# A minibinder against an Actinopolyspora acetyltransferase

The binder covers a surface made of one helix, which exposes a tryptophan among arginines and glutamines, and neighbouring loops rich in prolines and charged residues. This surface belongs to an acetyltransferase (GNAT) family protein from Actinopolyspora. The binder has 78 residues and meets it with two helices and their connecting loop.

Target sequence: MSVEIRKAERGEEQRLTWIQRQAWSPETSPAPPRPSGESIFDGHVEAGNVLVADASGLAVGFSKLVPLTTSSPRLAGTGDHVQQLHGLSVLPDHRGRGIARMMLAAVRAESLRRGATRVTLRVLGTNQRAMRLYRAAGYEVEGRLRGEFRIGDRFVDEVLMALELSS

Starting binder sequence: MDDDDDDDDERARRREVERHMRRRMEDMAEALRDGIVSLDEAYRQLMATAEEWLEYYGLPGLRRRYERILRRWARRFR

Predicted complex (target, then binder):
Amino acid sequence: MSVEIRKAERGEEQRLTWIQRQAWSPETSPAPPRPSGESIFDGHVEAGNVLVADASGLAVGFSKLVPLTTSSPRLAGTGDHVQQLHGLSVLPDHRGRGIARMMLAAVRAESLRRGATRVTLRVLGTNQRAMRLYRAAGYEVEGRLRGEFRIGDRFVDEVLMALELSS
Amino acid sequence: MDDDDDDDDERARRREVERHMRRRMEDMAEALRDGIVSLDEAYRQLMATAEEWLEYYGLPGLRRRYERILRRWARRFR
């Protein structure tokens, strides 16, 4: 089965929200699942900031890659070199097929095209699978916020990771 | 004695899987009604989710039970 990474298109909102809900678990997010009627193109996120894994014409995963200055406009001039990776979702029945690695390669390539020298992300300390994936893609831990969230009866760390981009 | 502790722990893990799967099945039913997903895709996603969660909770022996549950659930949408 052929998988391509492309930018999202208008009209995919329901499918992408559904993908995010299917990928959600307590280990991956401190917030409840996004409501089924709520668009992932909410606020400052546009289709051009969303990369989609397309399996033979069907979206099966996505990730949001947002310039820091889009989410924090007051940092224009000082934050122009930073992209933020806001999650990485792959449908359960498509996991283990290298799709997440393909999306991370696309994140890197798109960040370079945007002129970025850094890509940052946040991941729950309970999400060991994601941390291994990011590390294999060249991300390194830069910080740990201990006990940042309470999920059920447990306090969960938030881990800050970054990829340094050359040239 | 150890058997009693193992049974209580297993029951707790089984309840947790059941809770998560119930929520996921309800969400999938909504997606089916909204035309977001086909029944075949819905079934595949639910089975894959069940397999992941059963592995995570150390309950692989319940795979056939969930297969039966999800087949029964799917028949409601024929």

All structures and outcomes here are computed predictions, untested by experiment. Each variant is made from and compared with the baseline, the best design up to that point.

## Charged contacts and the connecting loop

R44K+E52R alters two salt bridges from the binder's second helix, Arg44 to target Asp93 and Glu52 to target Arg95. Predicted affinity decreases, and the starting design remains the baseline. Lys44 hardly reaches Asp93, while Arg52 pairs with target Glu27 but lies near target Arg95 and Arg129. Lost pairing and charge repulsion may both contribute.

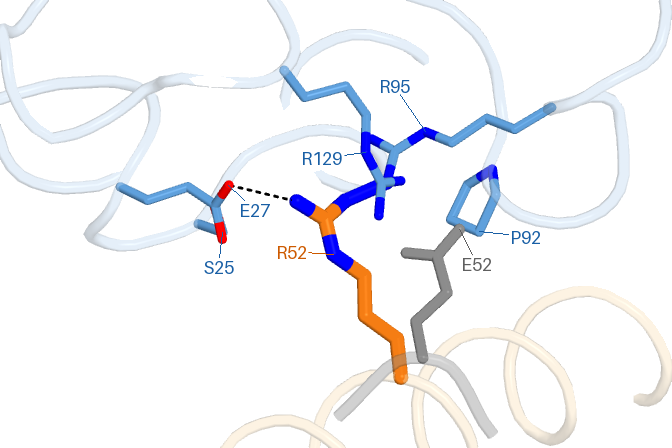
E52R near target Glu27, Arg95 and Arg129, with the old side chain gray, the new one orange and target residues blue. Only one of the repeated predictions is pictured each time, with dashes for its possible hydrogen bonds; the description keeps to bonds found in a majority of the models.

In D27N+A48P+E52K, the replaced Asp27, on the first helix, pairs with target Arg21 and hydrogen-bonds to Gln22; Ala48 rests against target Pro92 and Asp93, and Glu52 pairs with Arg95. Predicted affinity decreases sharply, and the binder cannot be placed reliably. Removing two salt bridges or putting proline within a helix could each be responsible.

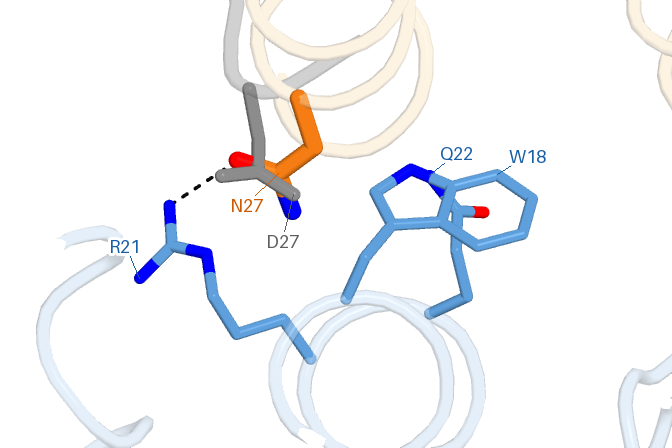
D27N beside target Trp18, Arg21 and Gln22.

V37P+T49S changes a loop valine lying against target Trp18 and a second-helix threonine that grazes target Pro92. Predicted affinity increases, and both mutations enter the baseline. The new residues make much the same contacts, which leaves the gain unexplained, although proline may stiffen the loop.

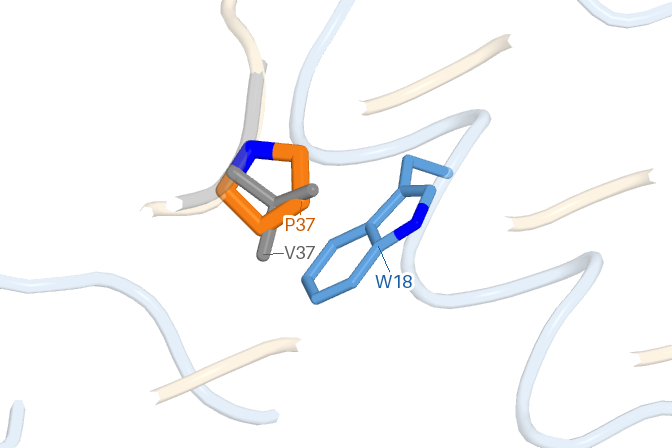
V37P beside target Trp18.

## The chain ends and the helical faces

R78A shortens the binder's last residue, which has no stable target contact. A large decrease in predicted affinity follows, with no dependable binding arrangement. The contacts do not explain this.

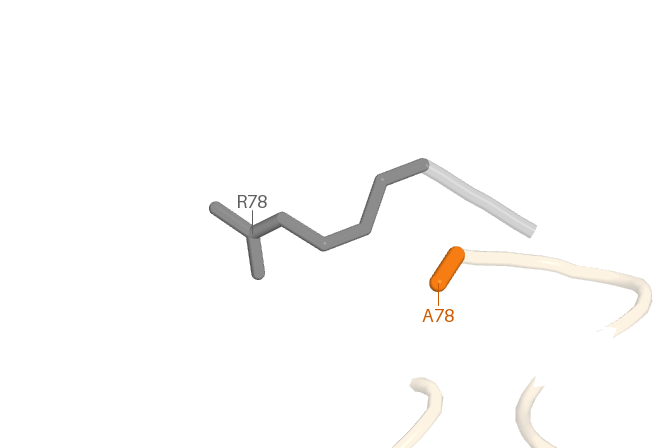
R78A, with no target residue close enough to draw.

D27E+Q45N lengthens the acid paired with target Arg21 and shortens binder Gln45, which touches target Trp18, Leu91 and Asp93 and hydrogen-bonds to the Asp93 backbone. Predicted affinity is about the same, so the baseline stands. Glu27 keeps the salt bridge and Asn45 the backbone bond, perhaps enough to tolerate their lost contacts with Gln22 and Trp18, respectively.

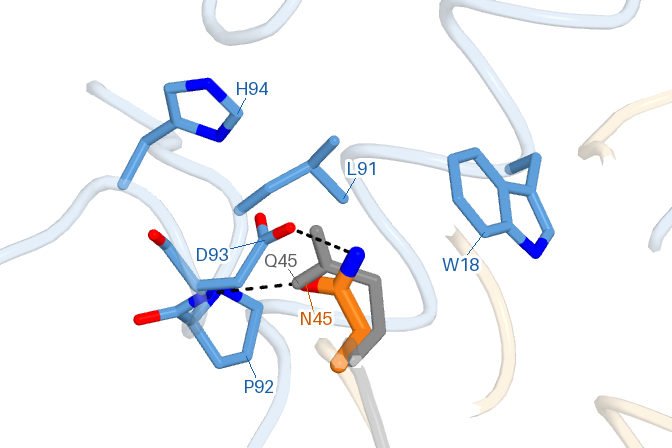
Q45N among target Trp18, Leu91 and Asp93.

R23E+R24D reverses two charges on the first helix, where Arg23 touches target Trp24 and Arg24 hydrogen-bonds to the target backbone at Gln22 and Trp24. Predicted affinity decreases greatly, and the binder's placement becomes uncertain. Aspartate cannot donate arginine's hydrogen bonds, and negative charge near backbone carbonyls is plausibly unfavorable.

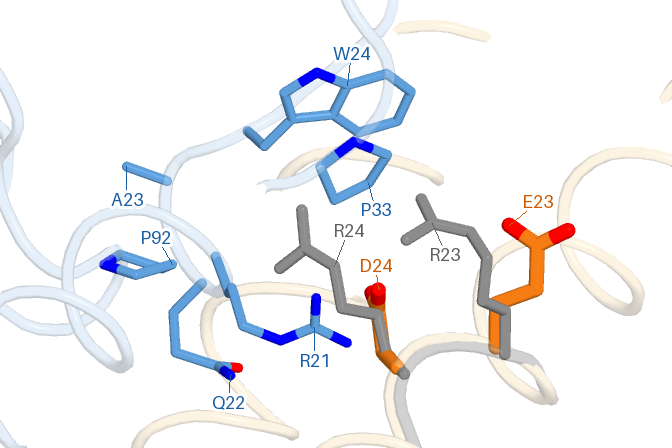
R23E+R24D laid onto the earlier design's pose, near target Arg21, Gln22 and Trp24.

R44H+Q45W replaces the arginine paired with target Asp93 and the glutamine lying among target Trp18, Leu91 and Asp93. The result is a steep decrease in predicted affinity, without a reliable complex. Tryptophan may be too bulky here, and histidine is a poor substitute in a salt bridge.

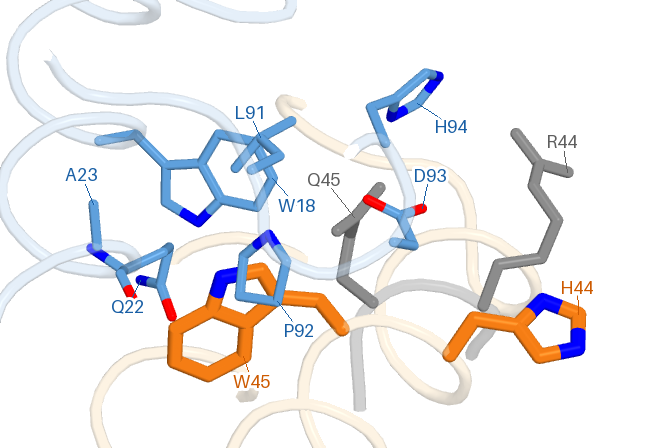
R44H+Q45W near target Trp18, Leu91 and Asp93.

M1F changes the binder's first residue, which makes no lasting target contact. Predicted affinity decreases sharply. No trustworthy pose emerges, and the interface offers no evident reason.

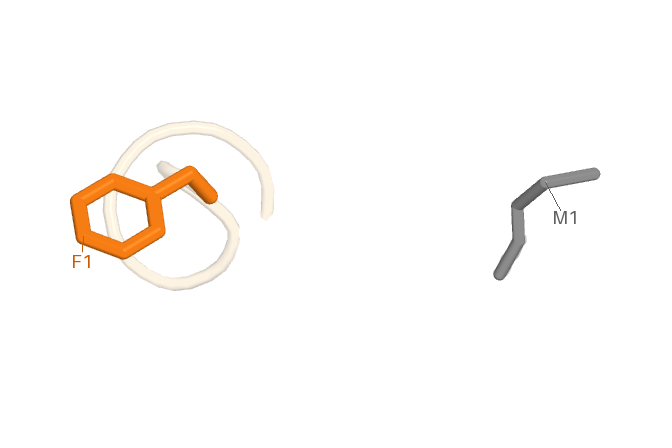
M1F laid onto the earlier design's pose, with no target residue near enough to show.

Q45V puts a small, branched hydrocarbon in place of the glutamine that touches target Trp18 and Leu91 and bonds to the Asp93 backbone. Predicted affinity increases, and this variant becomes the baseline. Val45 sits against target Trp18, Gln22 and Pro92, and binder Arg24 gains a hydrogen bond to the target's Arg21 backbone. Compact nonpolar packing seems to be worth more here than glutamine's hydrogen bond.

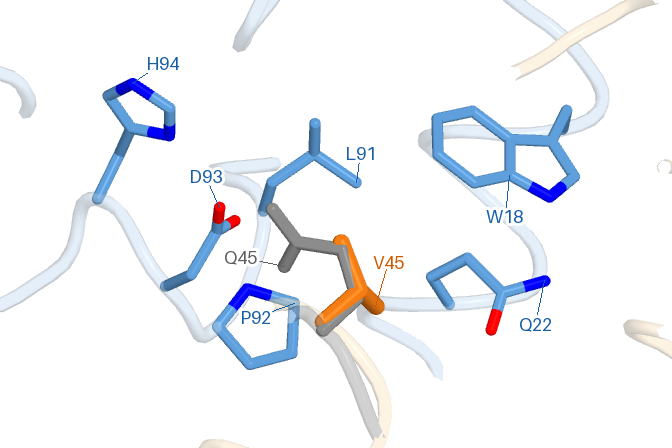
Q45V among target Trp18, Gln22, Leu91 and Pro92.

M1F+R23Y changes two residues that lack stable target contacts in this baseline. Predicted affinity is essentially unchanged, and neither mutation is kept. Tyr23 hydrogen-bonds to target Arg21, while Phe1 finds no steady partner. The earlier loss with M1F therefore does not carry over to every context.

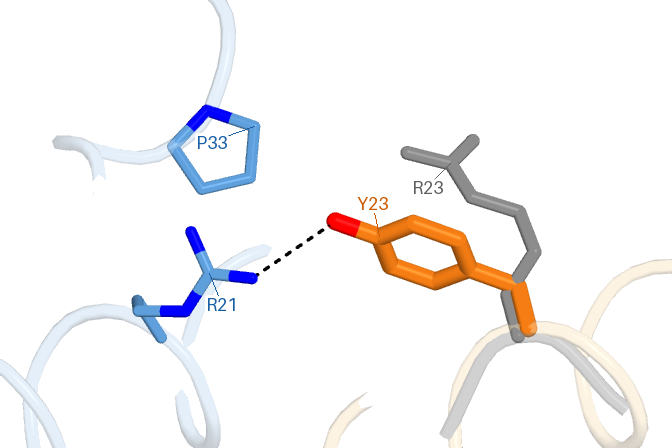
R23Y near target Arg21 and Pro33.

## Around target Trp18 and Gln22

E41M+V45N replaces Glu41, which pairs with target Arg15 and touches Trp18, and Val45, which contacts target Trp18, Gln22 and Pro92. Predicted affinity decreases by a large margin. Met41 lies against target Arg15, Trp18 and Leu58 but cannot form the salt bridge, and Asn45 turns to Leu91 and Asp93. Hydrogen bonds from binder Arg24 to target Arg21 and binder Tyr56 to target Glu27 also disappear. Losing the charge pair and valine's packing probably outweighs the new contacts.

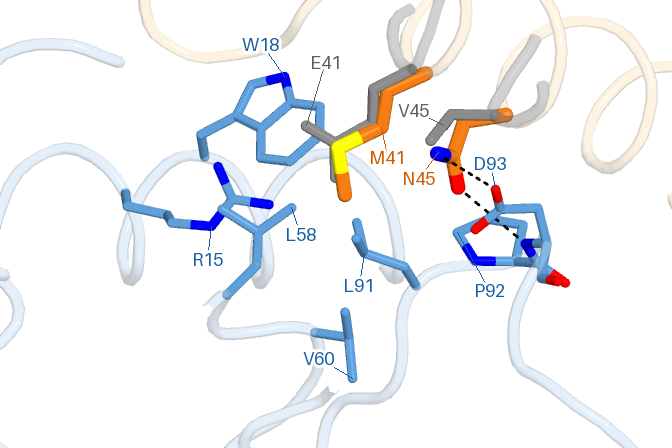
E41M+V45N near target Arg15, Trp18, Leu58 and Asp93.

R23Y+R24L+M28N changes three first-helix residues: Arg23 has no stable partner, Arg24 bonds to the target backbone at Arg21, Gln22 and Trp24, and Met28 touches target Trp18. Predicted affinity increases, and all three are carried forward. Tyr23 rests on target Pro33 and Leu24 on Gln22, while Asn28 still touches Trp18 and hydrogen-bonds to both Trp18 and Gln22. These contacts may more than repay the lost backbone bonds, but no single mutation can be credited.

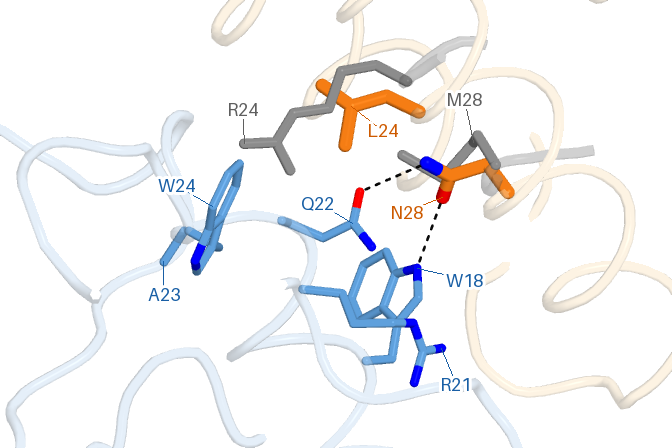
R24L+M28N beside target Trp18, Arg21 and Gln22.

## Around target Arg21 and Pro33

L24A+D27L trims the leucine touching target Gln22 and replaces the aspartate that engages target Arg21 and Gln22. There is a decrease in predicted affinity. Ala24 has no steady contact, and Leu27 touches Arg21 without balancing its charge, so either change could account for the loss.

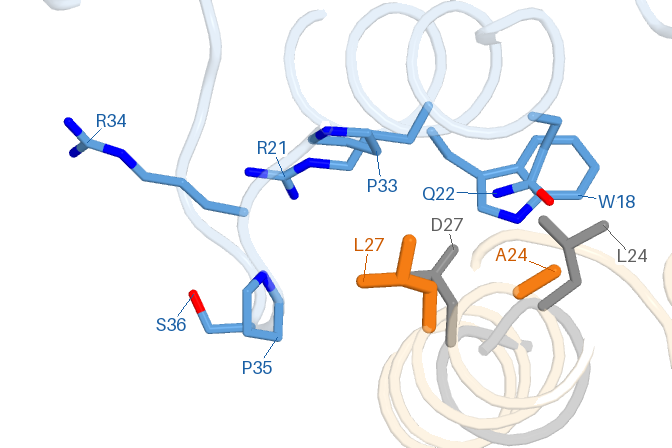
L24A+D27L near target Arg21, Gln22 and Pro33.

Y23R+W53Y alters the tyrosine on target Pro33 and a second-helix tryptophan lying against target Ser25 and Pro26. Predicted affinity holds about level, and the baseline is retained. Arg23 touches target Trp24 and Pro33 and bonds to the Arg21 backbone, whereas Tyr53 only brushes Trp24 and Ser25. A gain at one site may offset a loss at the other.

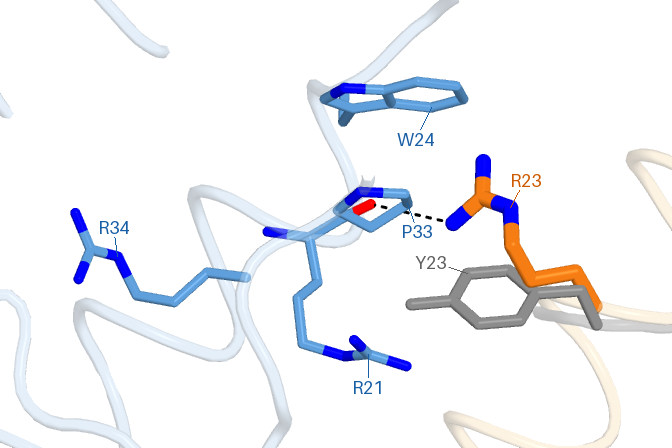
Y23R among target Arg21, Trp24 and Pro33.

L24M exchanges the leucine against target Gln22 for a more flexible nonpolar residue. Predicted affinity changes little, and leucine stays. Met24 also touches Gln22, suggesting that either side chain can fill this space.

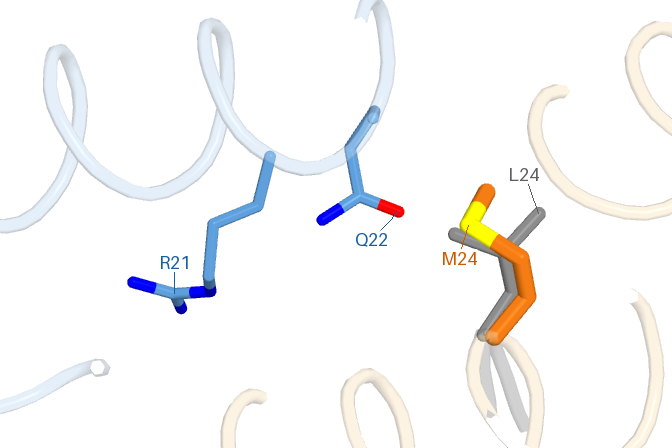
L24M beside target Arg21 and Gln22.

D27H replaces only the aspartate that pairs with target Arg21 and hydrogen-bonds to Gln22. Predicted affinity decreases. His27 touches Arg21 and bonds to target Ser36, but both original polar interactions are gone, and binder Asn28 loses its packing against Trp18. This suggests a preference for negative charge, consistent with glutamate being the only replacement here seen in a tolerated variant.

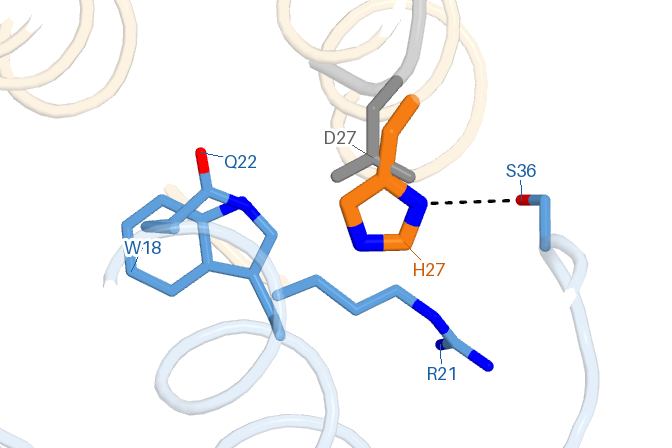
D27H near target Arg21, Gln22 and Ser36.

## The whole interface

The best design is R23Y+R24L+M28N+V37P+Q45V+T49S. Its predicted affinity is far higher than that of the starting design, and its interface is modelled with confidence.

Final binder sequence: MDDDDDDDDERARRREVERHMRYLMEDNAEALRDGIPSLDEAYRVLMASAEEWLEYYGLPGLRRRYERILRRWARRFR

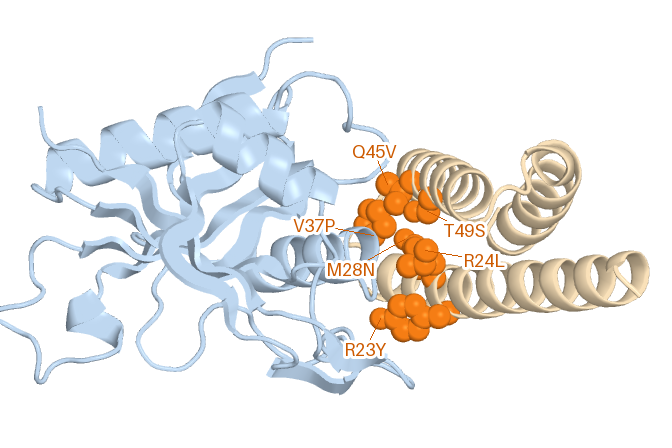
The final complex, with the target pale blue, the binder pale orange and side chains that differ from the start as orange spheres.

The predictions favor a binder that surrounds target Trp18 and Gln22 with closely fitting side chains. The clearest evidence is for a compact nonpolar residue, valine, at binder position 45. Ile36 and Pro37 also cover Trp18, Asn28 supplies a small hydrogen-bonding amide, and leucine or methionine at position 24 meets Gln22. At the edges, binder Tyr23 and Trp53 lay aromatic rings against target prolines. Support for the changes at 23, 24, 28, 37 and 49 comes from combined mutations.

The predictions also favor matched charges: acids at binder positions 27, 41 and 52 facing target Arg21, Arg15 and Arg95, and arginine at 44 facing target Asp93. Of these, only position 27 is tested alone. Mostly on the evidence of combined mutations, they disfavor removing or reversing these charges, acids at 23 and 24, alanine at 24, proline at helical position 48, and a bulky or polar replacement for Val45.